Biochemist: The target is a winged helix-turn-helix transcriptional regulator from Methanomicrobiales: MLEKLRDEIELIQRHLLVARAVADHEPIGIIRLSEVLGLPQHRIRYSLRILEQMGYIRPSPLGASASPEMREMLRAVPEELDAFIRTLQEMKKSQIQDGQMNNL

The starting nanobody, numbered sequentially along its chain, is: EVQLVESGGGLVKPGGSLRLSCAASGFTFSDVITAWFRQAPGKEREFVSAISYDGSTKYADSVKGRFTISRDNAKNSLYLQMNSLRAEDTAVYYCAADLFGLEITTREDDYDYWGQGTLVTVSS

The predicted pose of the binder on its target:
């Protein structure tokens, strides 16, 4: 159960790293992204496909460029992550508090 | 939504000619690398030809001098002119796009979007 969640979190983390690198270096190609991020080119290509399908990047002859939608997404990421952290903290509390509630 | 639609396949005699077309929506062909691949019955899909942003081209050795790839930017269309056709050219032909590569690649895994294919049969 939690292993699948960890895998999805790691994948999302890579997508966000690629998105930030595109926003910071646009226009940028796969080889340069691989150098900047220290990631294999096939992982960069997969993340670019996902970001393009979501409408976050656009192709050009000089490489990938960020859409306005991507900049908006990146600005919202910290607040969205805070909501997920809160959910995960509630899940953890539920597992601990069941034991502690029995001690009263 | 990105879509690629091939057309122009059919039955042709050996030594004949055929022109394939690929219409794209959701991107501009001059912004990406586009290619033709083909798959003969019982075989793996193989590279045929590609054209890059600047109009540079690459061809598989088996089709050099007989096939010509071209692009019409005004119509957002890709073409494959096939001359001196042979029985071994019989295959389903696919249009493909590599949206983020900066150099032509012959690996099918590097192409992000694919059409449904058009059948070319070369038979007497």
């Amino acid at each position: 159960m939690l292993e699948k969640l960890r895998d999805e979190i790691e994948l999302i983390q890579r997508h966000l790293l690629v998105a930030r690198a595109v926003a910071d270096h646009e226009p940028i190609g796969i080889i340069r992204l691989s150098e900047v991020l220290g990631l294999p080119q096939h992982r960069i290509r997969y993340s670019l496909r996902i970001l393009e399908q979501m409408g976050y990047i656009r192709p050009s002859p000089l490489g990938a460029s960020a859409s306005p939608e991507m900049r908006e997404m990146l600005r919202a990421v910290p607040e969205e992550l805070d909501a997920f952290i809160r959910t995960l903290q509630e899940m953890k509390k539920s597992q601990i508090q069941d034991g502690q509630m029995n001690n009263l | 939504e990105v879509q690629l639609v091939e057309s122009g396949g059919g039955l042709v005699k050996p030594g004949g000619s055929l022109r394939l077309s690929c219409a794209a929506s959701g991107f501009t062909f001059s912004d990406v690398i586009t290619a033709w691949f083909r798959q003969a019955p019982g075989k793996e899909r193989e590279f045929v030809s590609a054209i890059s942003y600047d109009g540079s081209t690459k061809y598989a050795d088996s089709v050099k001098g007989r096939f010509t790839i071209s692009r019409d930017n005004a119509k957002n269309s890709l073409y494959l002119q096939m001359n001196s056709l042979r029985a071994e050219d019989t295959a389903v032909y696919y249009c493909a796009a590599d949206l983020f590569g900066l150099e032509i690649t012959t690996r099918e895994d590097d192409y992000d979007y694919w059409g449904q294919g058009t059948l070319v049969t070369v038979s007497s």

Structural biologist: All structures and outcomes here are computed, with each effect judged by scoring a predicted interface and nothing measured.

Biochemist: What does Gly101Ser, in the binder's CDR3, do in the first round?

Structural biologist: Predicted binding is stronger, and this becomes the reference. The starting design has no reliable placement on the target, whereas Ser101 now hydrogen-bonds to the target's helical Arg45. Serine adds a hydroxyl and is less flexible than glycine, and either could help settle the loop.

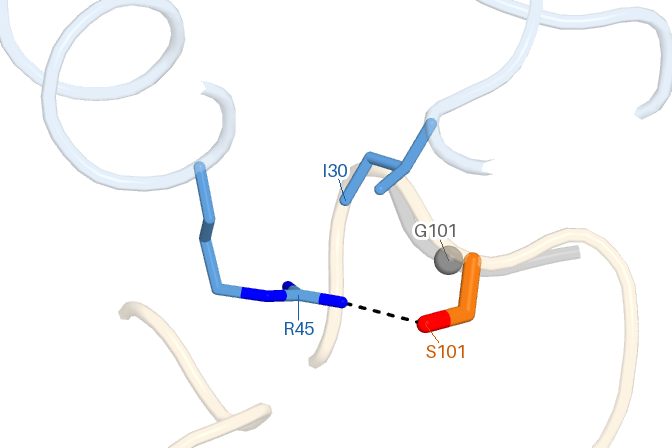
Gly101Ser beside target Ile30 and Arg45, with the old residue gray, the new side chain orange and target residues blue. These views use one predicted model apiece and draw its polar contacts as dashes; the discussion ignores those that don't recur across predictions.

Biochemist: Keeping Ser101, what about Arg107Lys in the same loop?

Structural biologist: The score is essentially unchanged, so the reference stays. Neither positive side chain touches the target consistently. Binder Asp112 gains contact with target Arg45, without evident benefit.

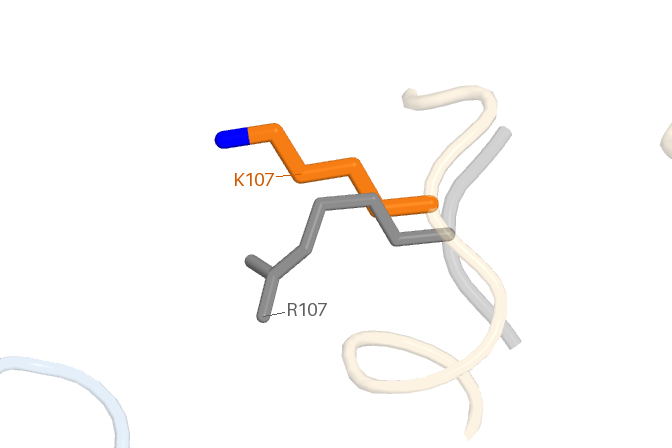
Arg107Lys, with no target residue near enough to draw.

Biochemist: And Asp112Glu, further along CDR3?

Structural biologist: It is inferior by the score. Asp112 forms salt bridges with target Arg45 and Arg49 and rests against the latter. Glutamate keeps the charge, yet the binder's placement becomes uncertain, suggesting that side-chain length matters too.

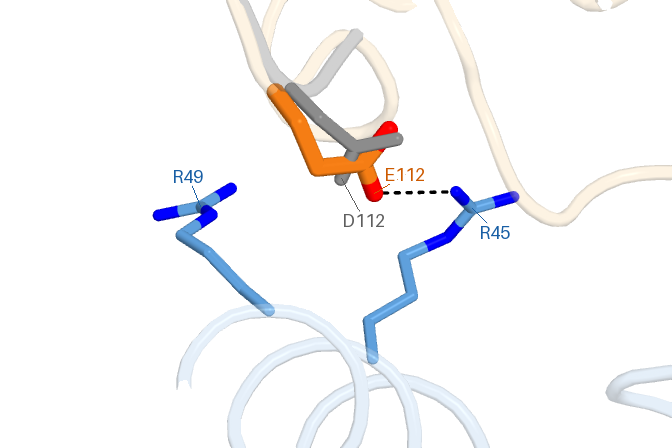
Asp112Glu with target Arg45 and Arg49.

Biochemist: How does Tyr53His in CDR2 fare together with Phe100Arg in CDR3?

Structural biologist: The pair is predicted to bind much more weakly. Tyr53 lies against target Pro61, while Phe100 nestles among target Ile30, Leu48, Arg49, Glu52 and Ile57. The variant has no dependable pose. Burying arginine in that largely hydrophobic patch could be costly, but this round cannot separate the changes.

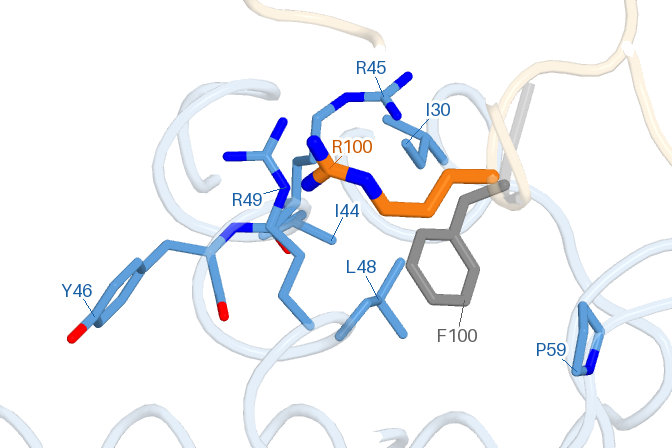
Phe100Arg laid onto the reference pose, near target Ile30, Arg45, Leu48 and Arg49.

Biochemist: What happens with Leu99Glu in CDR3?

Structural biologist: Predicted binding is far weaker. Leu99 contacts target Glu52 and Pro59, and with glutamate no convincing complex emerges. It probably sacrifices nonpolar packing while bringing two negative charges together.

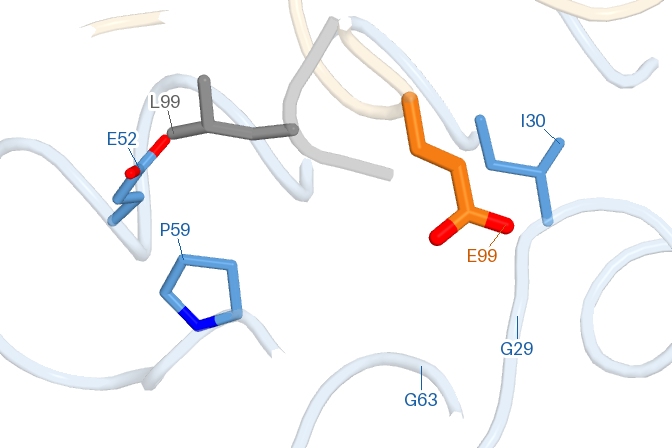
Leu99Glu near target Ile30, Glu52 and Pro59.

Biochemist: Suppose CDR3 takes both Asp98Glu and Asp109Tyr?

Structural biologist: That design is inferior by the score. In the reference, Asp98 makes a salt bridge with target Arg45, and the backbone of Asp109 hydrogen-bonds to target Arg49. The variant's pose is unresolved, and either the longer acid or the lost charge could be responsible.

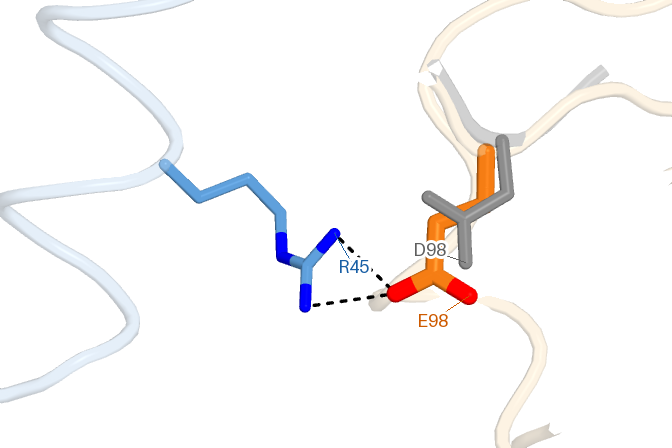
Asp98Glu beside target Arg45.

Biochemist: Back in CDR2, what does Tyr53Glu do?

Structural biologist: It is predicted to bind far more weakly. The tyrosine that meets target Pro61 is gone, and the binder has no settled position. Aromatic rings often stack well on proline, and a flexible carboxylate is probably a poor substitute.

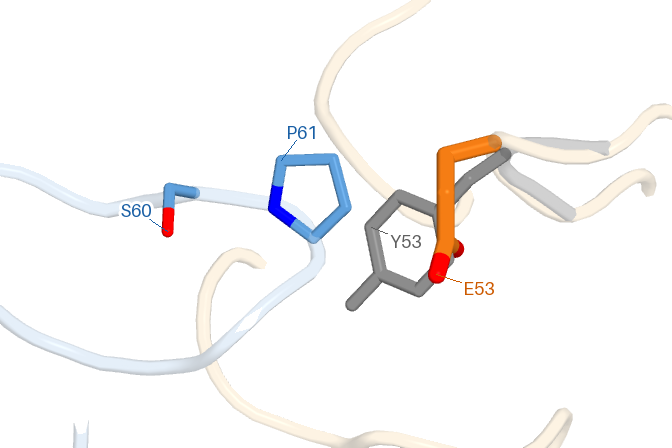
Tyr53Glu overlaid on the reference pose, by target Ser60 and Pro61.

Biochemist: What about Asp109Ser alone?

Structural biologist: Predicted binding is weaker, with the docking left in doubt. Asp109 bonds to target Arg49 through its backbone, which serine also has, so that contact does not explain the loss.

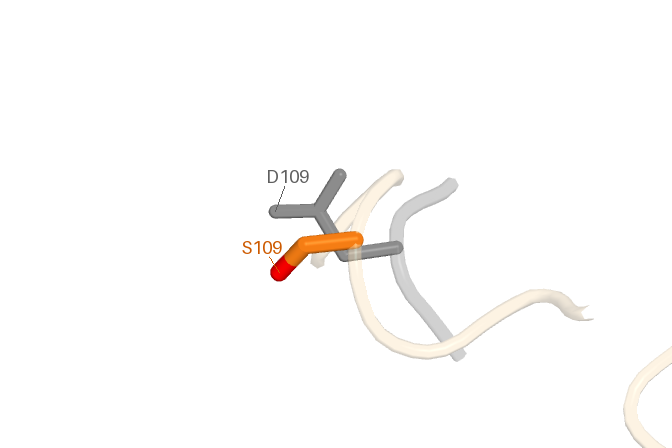
Asp109Ser, with no target residue within drawing range.

Biochemist: And a longer polar side chain, Asp109Gln?

Structural biologist: This too is inferior by the score, and its pose is uncertain. Serine, glutamine and tyrosine all remove a negative charge, so longer-range attraction to the target's arginines may matter here.

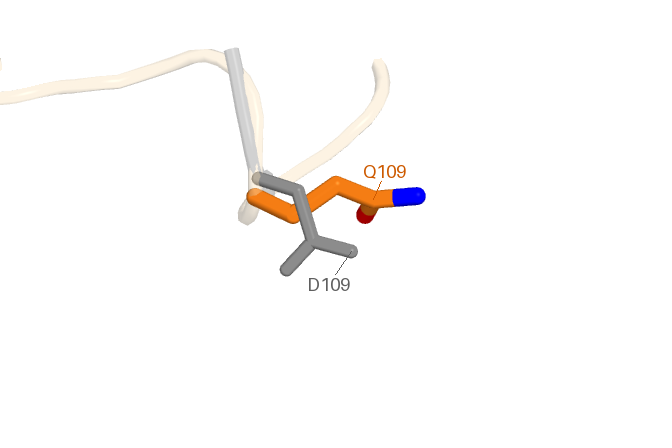
Asp109Gln, with no target residue close enough to show.

Biochemist: Next door, how does Asp110Tyr compare?

Structural biologist: By the score, it is far inferior. Asp110 engages target Arg45 through a salt bridge, packing and a backbone hydrogen bond. Tyrosine yields no trustworthy pose, plausibly because a bulky neutral ring cannot replace the charge pairing.

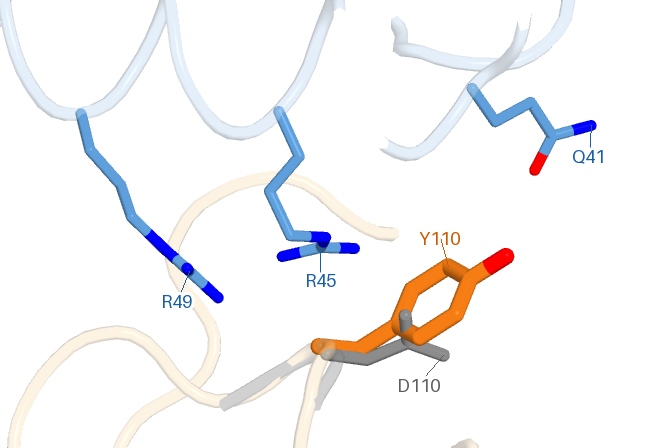
Asp110Tyr laid onto the reference pose, with target Gln41, Arg45 and Arg49.

Biochemist: What comes of combining Ser30Ile in CDR1 with Ser101Tyr?

Structural biologist: Predicted binding is much weaker. Ser30 only grazes target Pro61, while Ser101 supplies the hydrogen bond to target Arg45. The variant cannot be placed reliably. Tyrosine may be too large for the serine's site, though neither change is isolated.

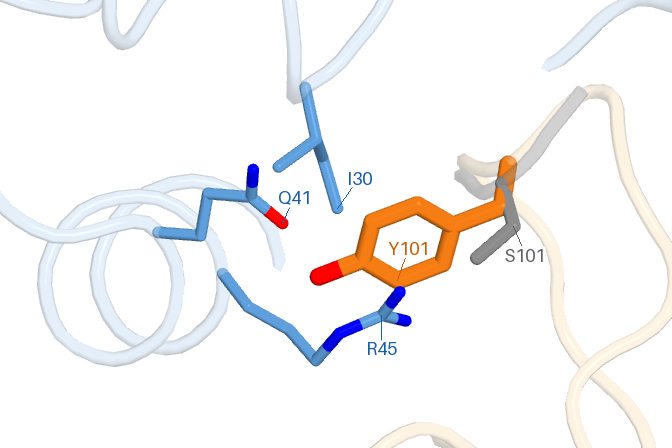
Ser101Tyr superimposed on the reference pose, near target Ile30, Gln41 and Arg45.

Biochemist: And the CDR3 neighbors Ser101His and Leu102Asp?

Structural biologist: Together they are far inferior by the score. Ser101 bonds to target Arg45 and Leu102 leans on the target's loop residues Gly29 and Leu62, but their replacements give no clear arrangement. Histidine might crowd the site, or the short aspartate might lose packing without compensation.

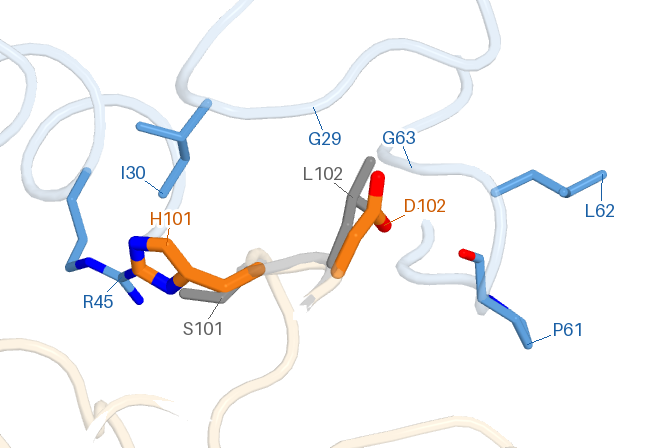
Ser101His and Leu102Asp laid onto the reference pose, near target Gly29, Ile30, Arg45 and Leu62.

Biochemist: How about Asp31Ile in CDR1 with Phe100Ile?

Structural biologist: This variant is predicted to bind much more weakly, and lacks a well-defined pose. Asp31 merely brushes target Pro59, Ser60 and Pro61, whereas Phe100 occupies the hydrophobic patch. A branched isoleucine may not fill the ring's space, although either change could contribute.

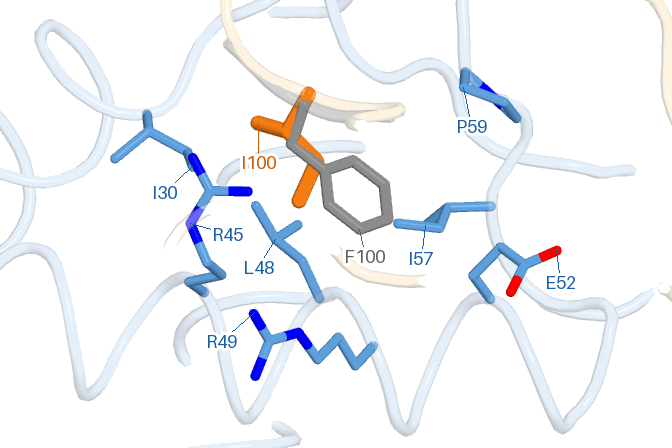
Phe100Ile overlaid on the reference pose, among target Ile30, Leu48, Ile57 and Pro59.

Biochemist: What if Asp31Ile comes with Thr34Met, also in CDR1?

Structural biologist: Predicted binding is again far weaker, with no secure placement. Asp31 makes only glancing contact and Thr34 has no consistent target partner, so the contacts leave this large loss unexplained.

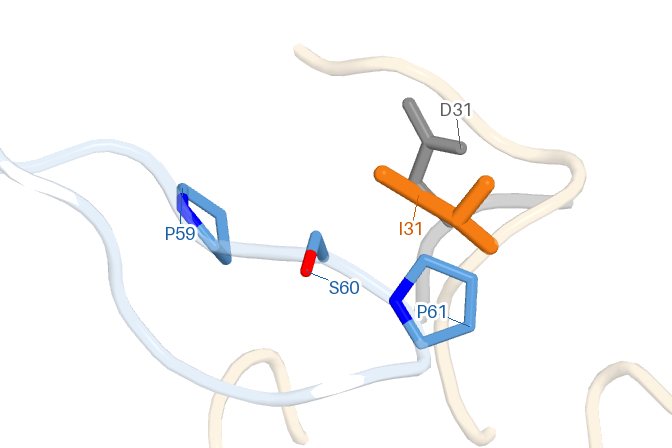
Asp31Ile beside target Pro59, Ser60 and Pro61.

Biochemist: What does Phe100Glu do by itself?

Structural biologist: It is far inferior by the score. The ring that fits against target Ile30, Leu48 and Ile57 is lost, and no credible pose remains. This isolates position 100, where a carboxylate probably suits neither the nonpolar surroundings nor nearby target Glu52.

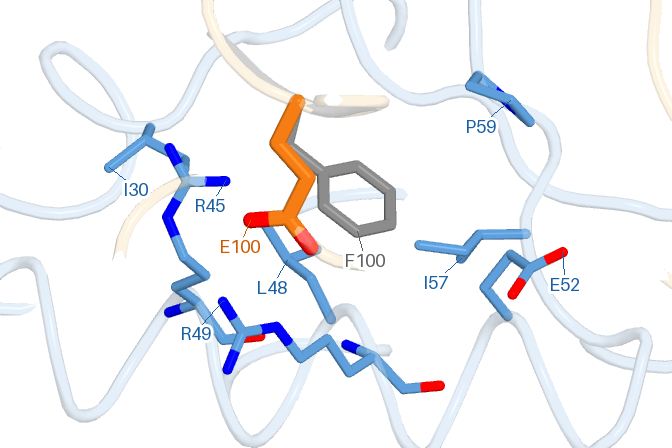
Phe100Glu laid onto the reference pose, among target Ile30, Leu48, Glu52 and Ile57.

Biochemist: And Tyr53His by itself?

Structural biologist: It is predicted to bind much more tightly, and becomes the reference. Histidine rests on target Pro61 just as tyrosine does, so the contacts alone do not explain the gain. A smaller ring may fit better while preserving stacking that glutamate cannot offer. The result also points to Phe100Arg as the cause of the earlier pair's loss.

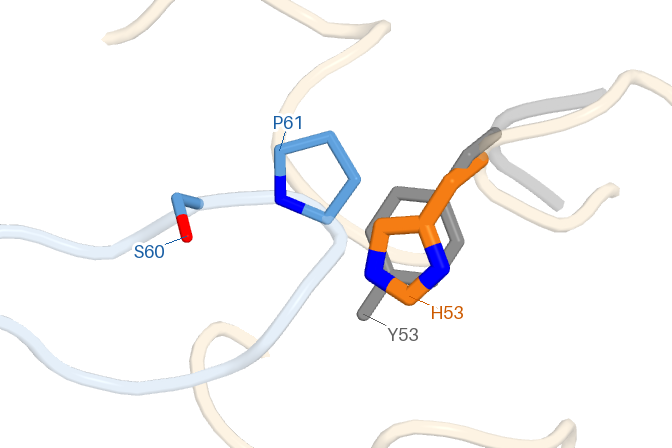
Tyr53His with target Ser60 and Pro61.

Biochemist: With His53 and Ser101 in place, what follows from Leu102Glu plus Asp109Glu?

Structural biologist: The pair is superior by the score, and both changes enter the reference. Where Leu102 touches target Gly29 and Leu62, Glu102 lies against target Gly29, Ile30 and Ile31 and hydrogen-bonds to the backbone of Ile30, Ile31 and Arg32. These begin a helix, where exposed amide groups typically welcome a carboxylate; the earlier aspartate may have been too short, or undermined by Ser101His.

Glu109 retains both the charge and the backbone bond to target Arg49. Binder Phe100 gains a backbone-to-backbone hydrogen bond with target Ile30 and contact with target Arg58, while binder Asp31 settles against target Pro59. Neither change can take the credit alone.

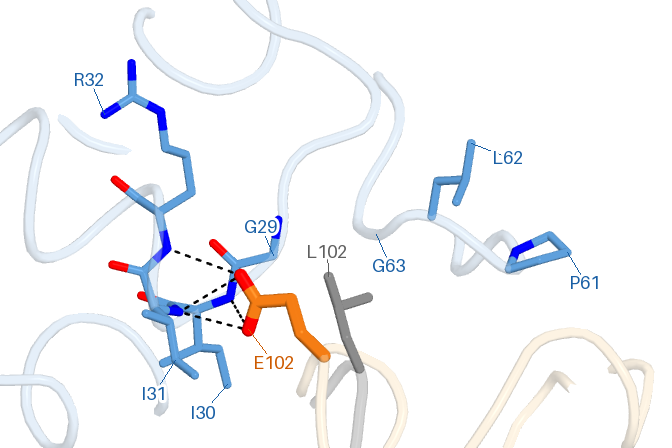
Leu102Glu near target Gly29, Ile30, Ile31, Arg32 and Leu62.

Biochemist: From there, how do Phe100Met and Tyr111Ser in CDR3 fare?

Structural biologist: Predicted binding is far weaker. Phe100 sits among target Ile30, Leu48, Glu52, Ile57, Arg58, Pro59 and Ala64, and Tyr111 bonds through its backbone to target Arg49. Without these rings the pose is doubtful. Methionine may fill the patch poorly, or serine may loosen the loop.

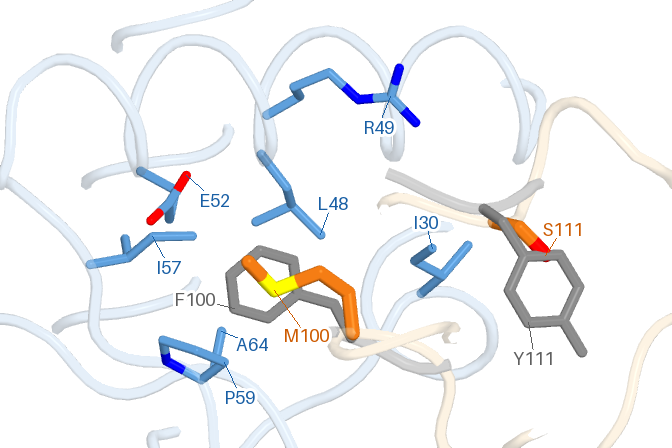
Phe100Met and Tyr111Ser, with target Ile30, Leu48, Arg49, Glu52 and Ile57.

Biochemist: Which design is best overall?

Structural biologist: The one carrying Tyr53His, Gly101Ser, Leu102Glu and Asp109Glu. It has a confidently modelled interface and is predicted to bind far more tightly than the start: EVQLVESGGGLVKPGGSLRLSCAASGFTFSDVITAWFRQAPGKEREFVSAISHDGSTKYADSVKGRFTISRDNAKNSLYLQMNSLRAEDTAVYYCAADLFSEEITTREEDYDYWGQGTLVTVSS

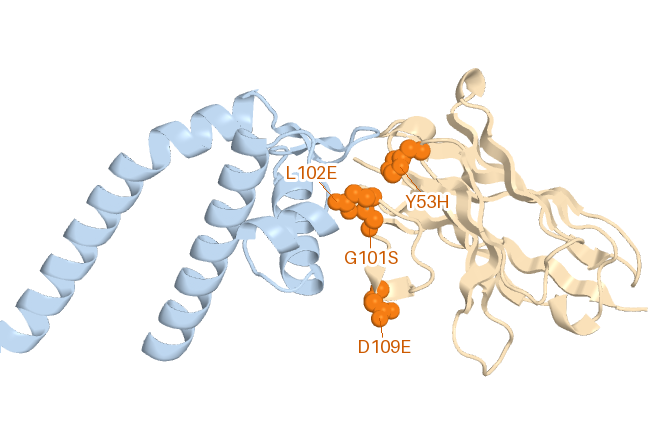
The whole final complex, with the target pale blue, the binder pale orange and side chains differing from the start as orange spheres.

Biochemist: So what does this target want from a binder?

Structural biologist: The predictions favor a CDR3 with a hydrophobic center and acidic surroundings. Binder Phe100 fills the patch around target Ile30, Leu48 and Ile57, with binder Leu99 alongside. Binder Asp98, Asp110 and Asp112 pair with target Arg45 or Arg49, and a small serine at binder position 101 adds a hydrogen bond.

They also favor glutamates at binder positions 102 and 109, judged only as a pair, the first capping a target helix and the second preserving negative charge. Outside CDR3, binder Asp31 and Val32 meet target Pro59, and a compact histidine ring at binder position 53 is preferred against target Pro61.

On the binder, they argue against charge at 99 or 100, glutamate at 53, neutral replacements at 109, tyrosine at 110 and a longer acid at 112. Bulky residues at 101 and nonaromatic hydrophobic ones at 100 also look unfavorable, though that evidence comes only from combined changes.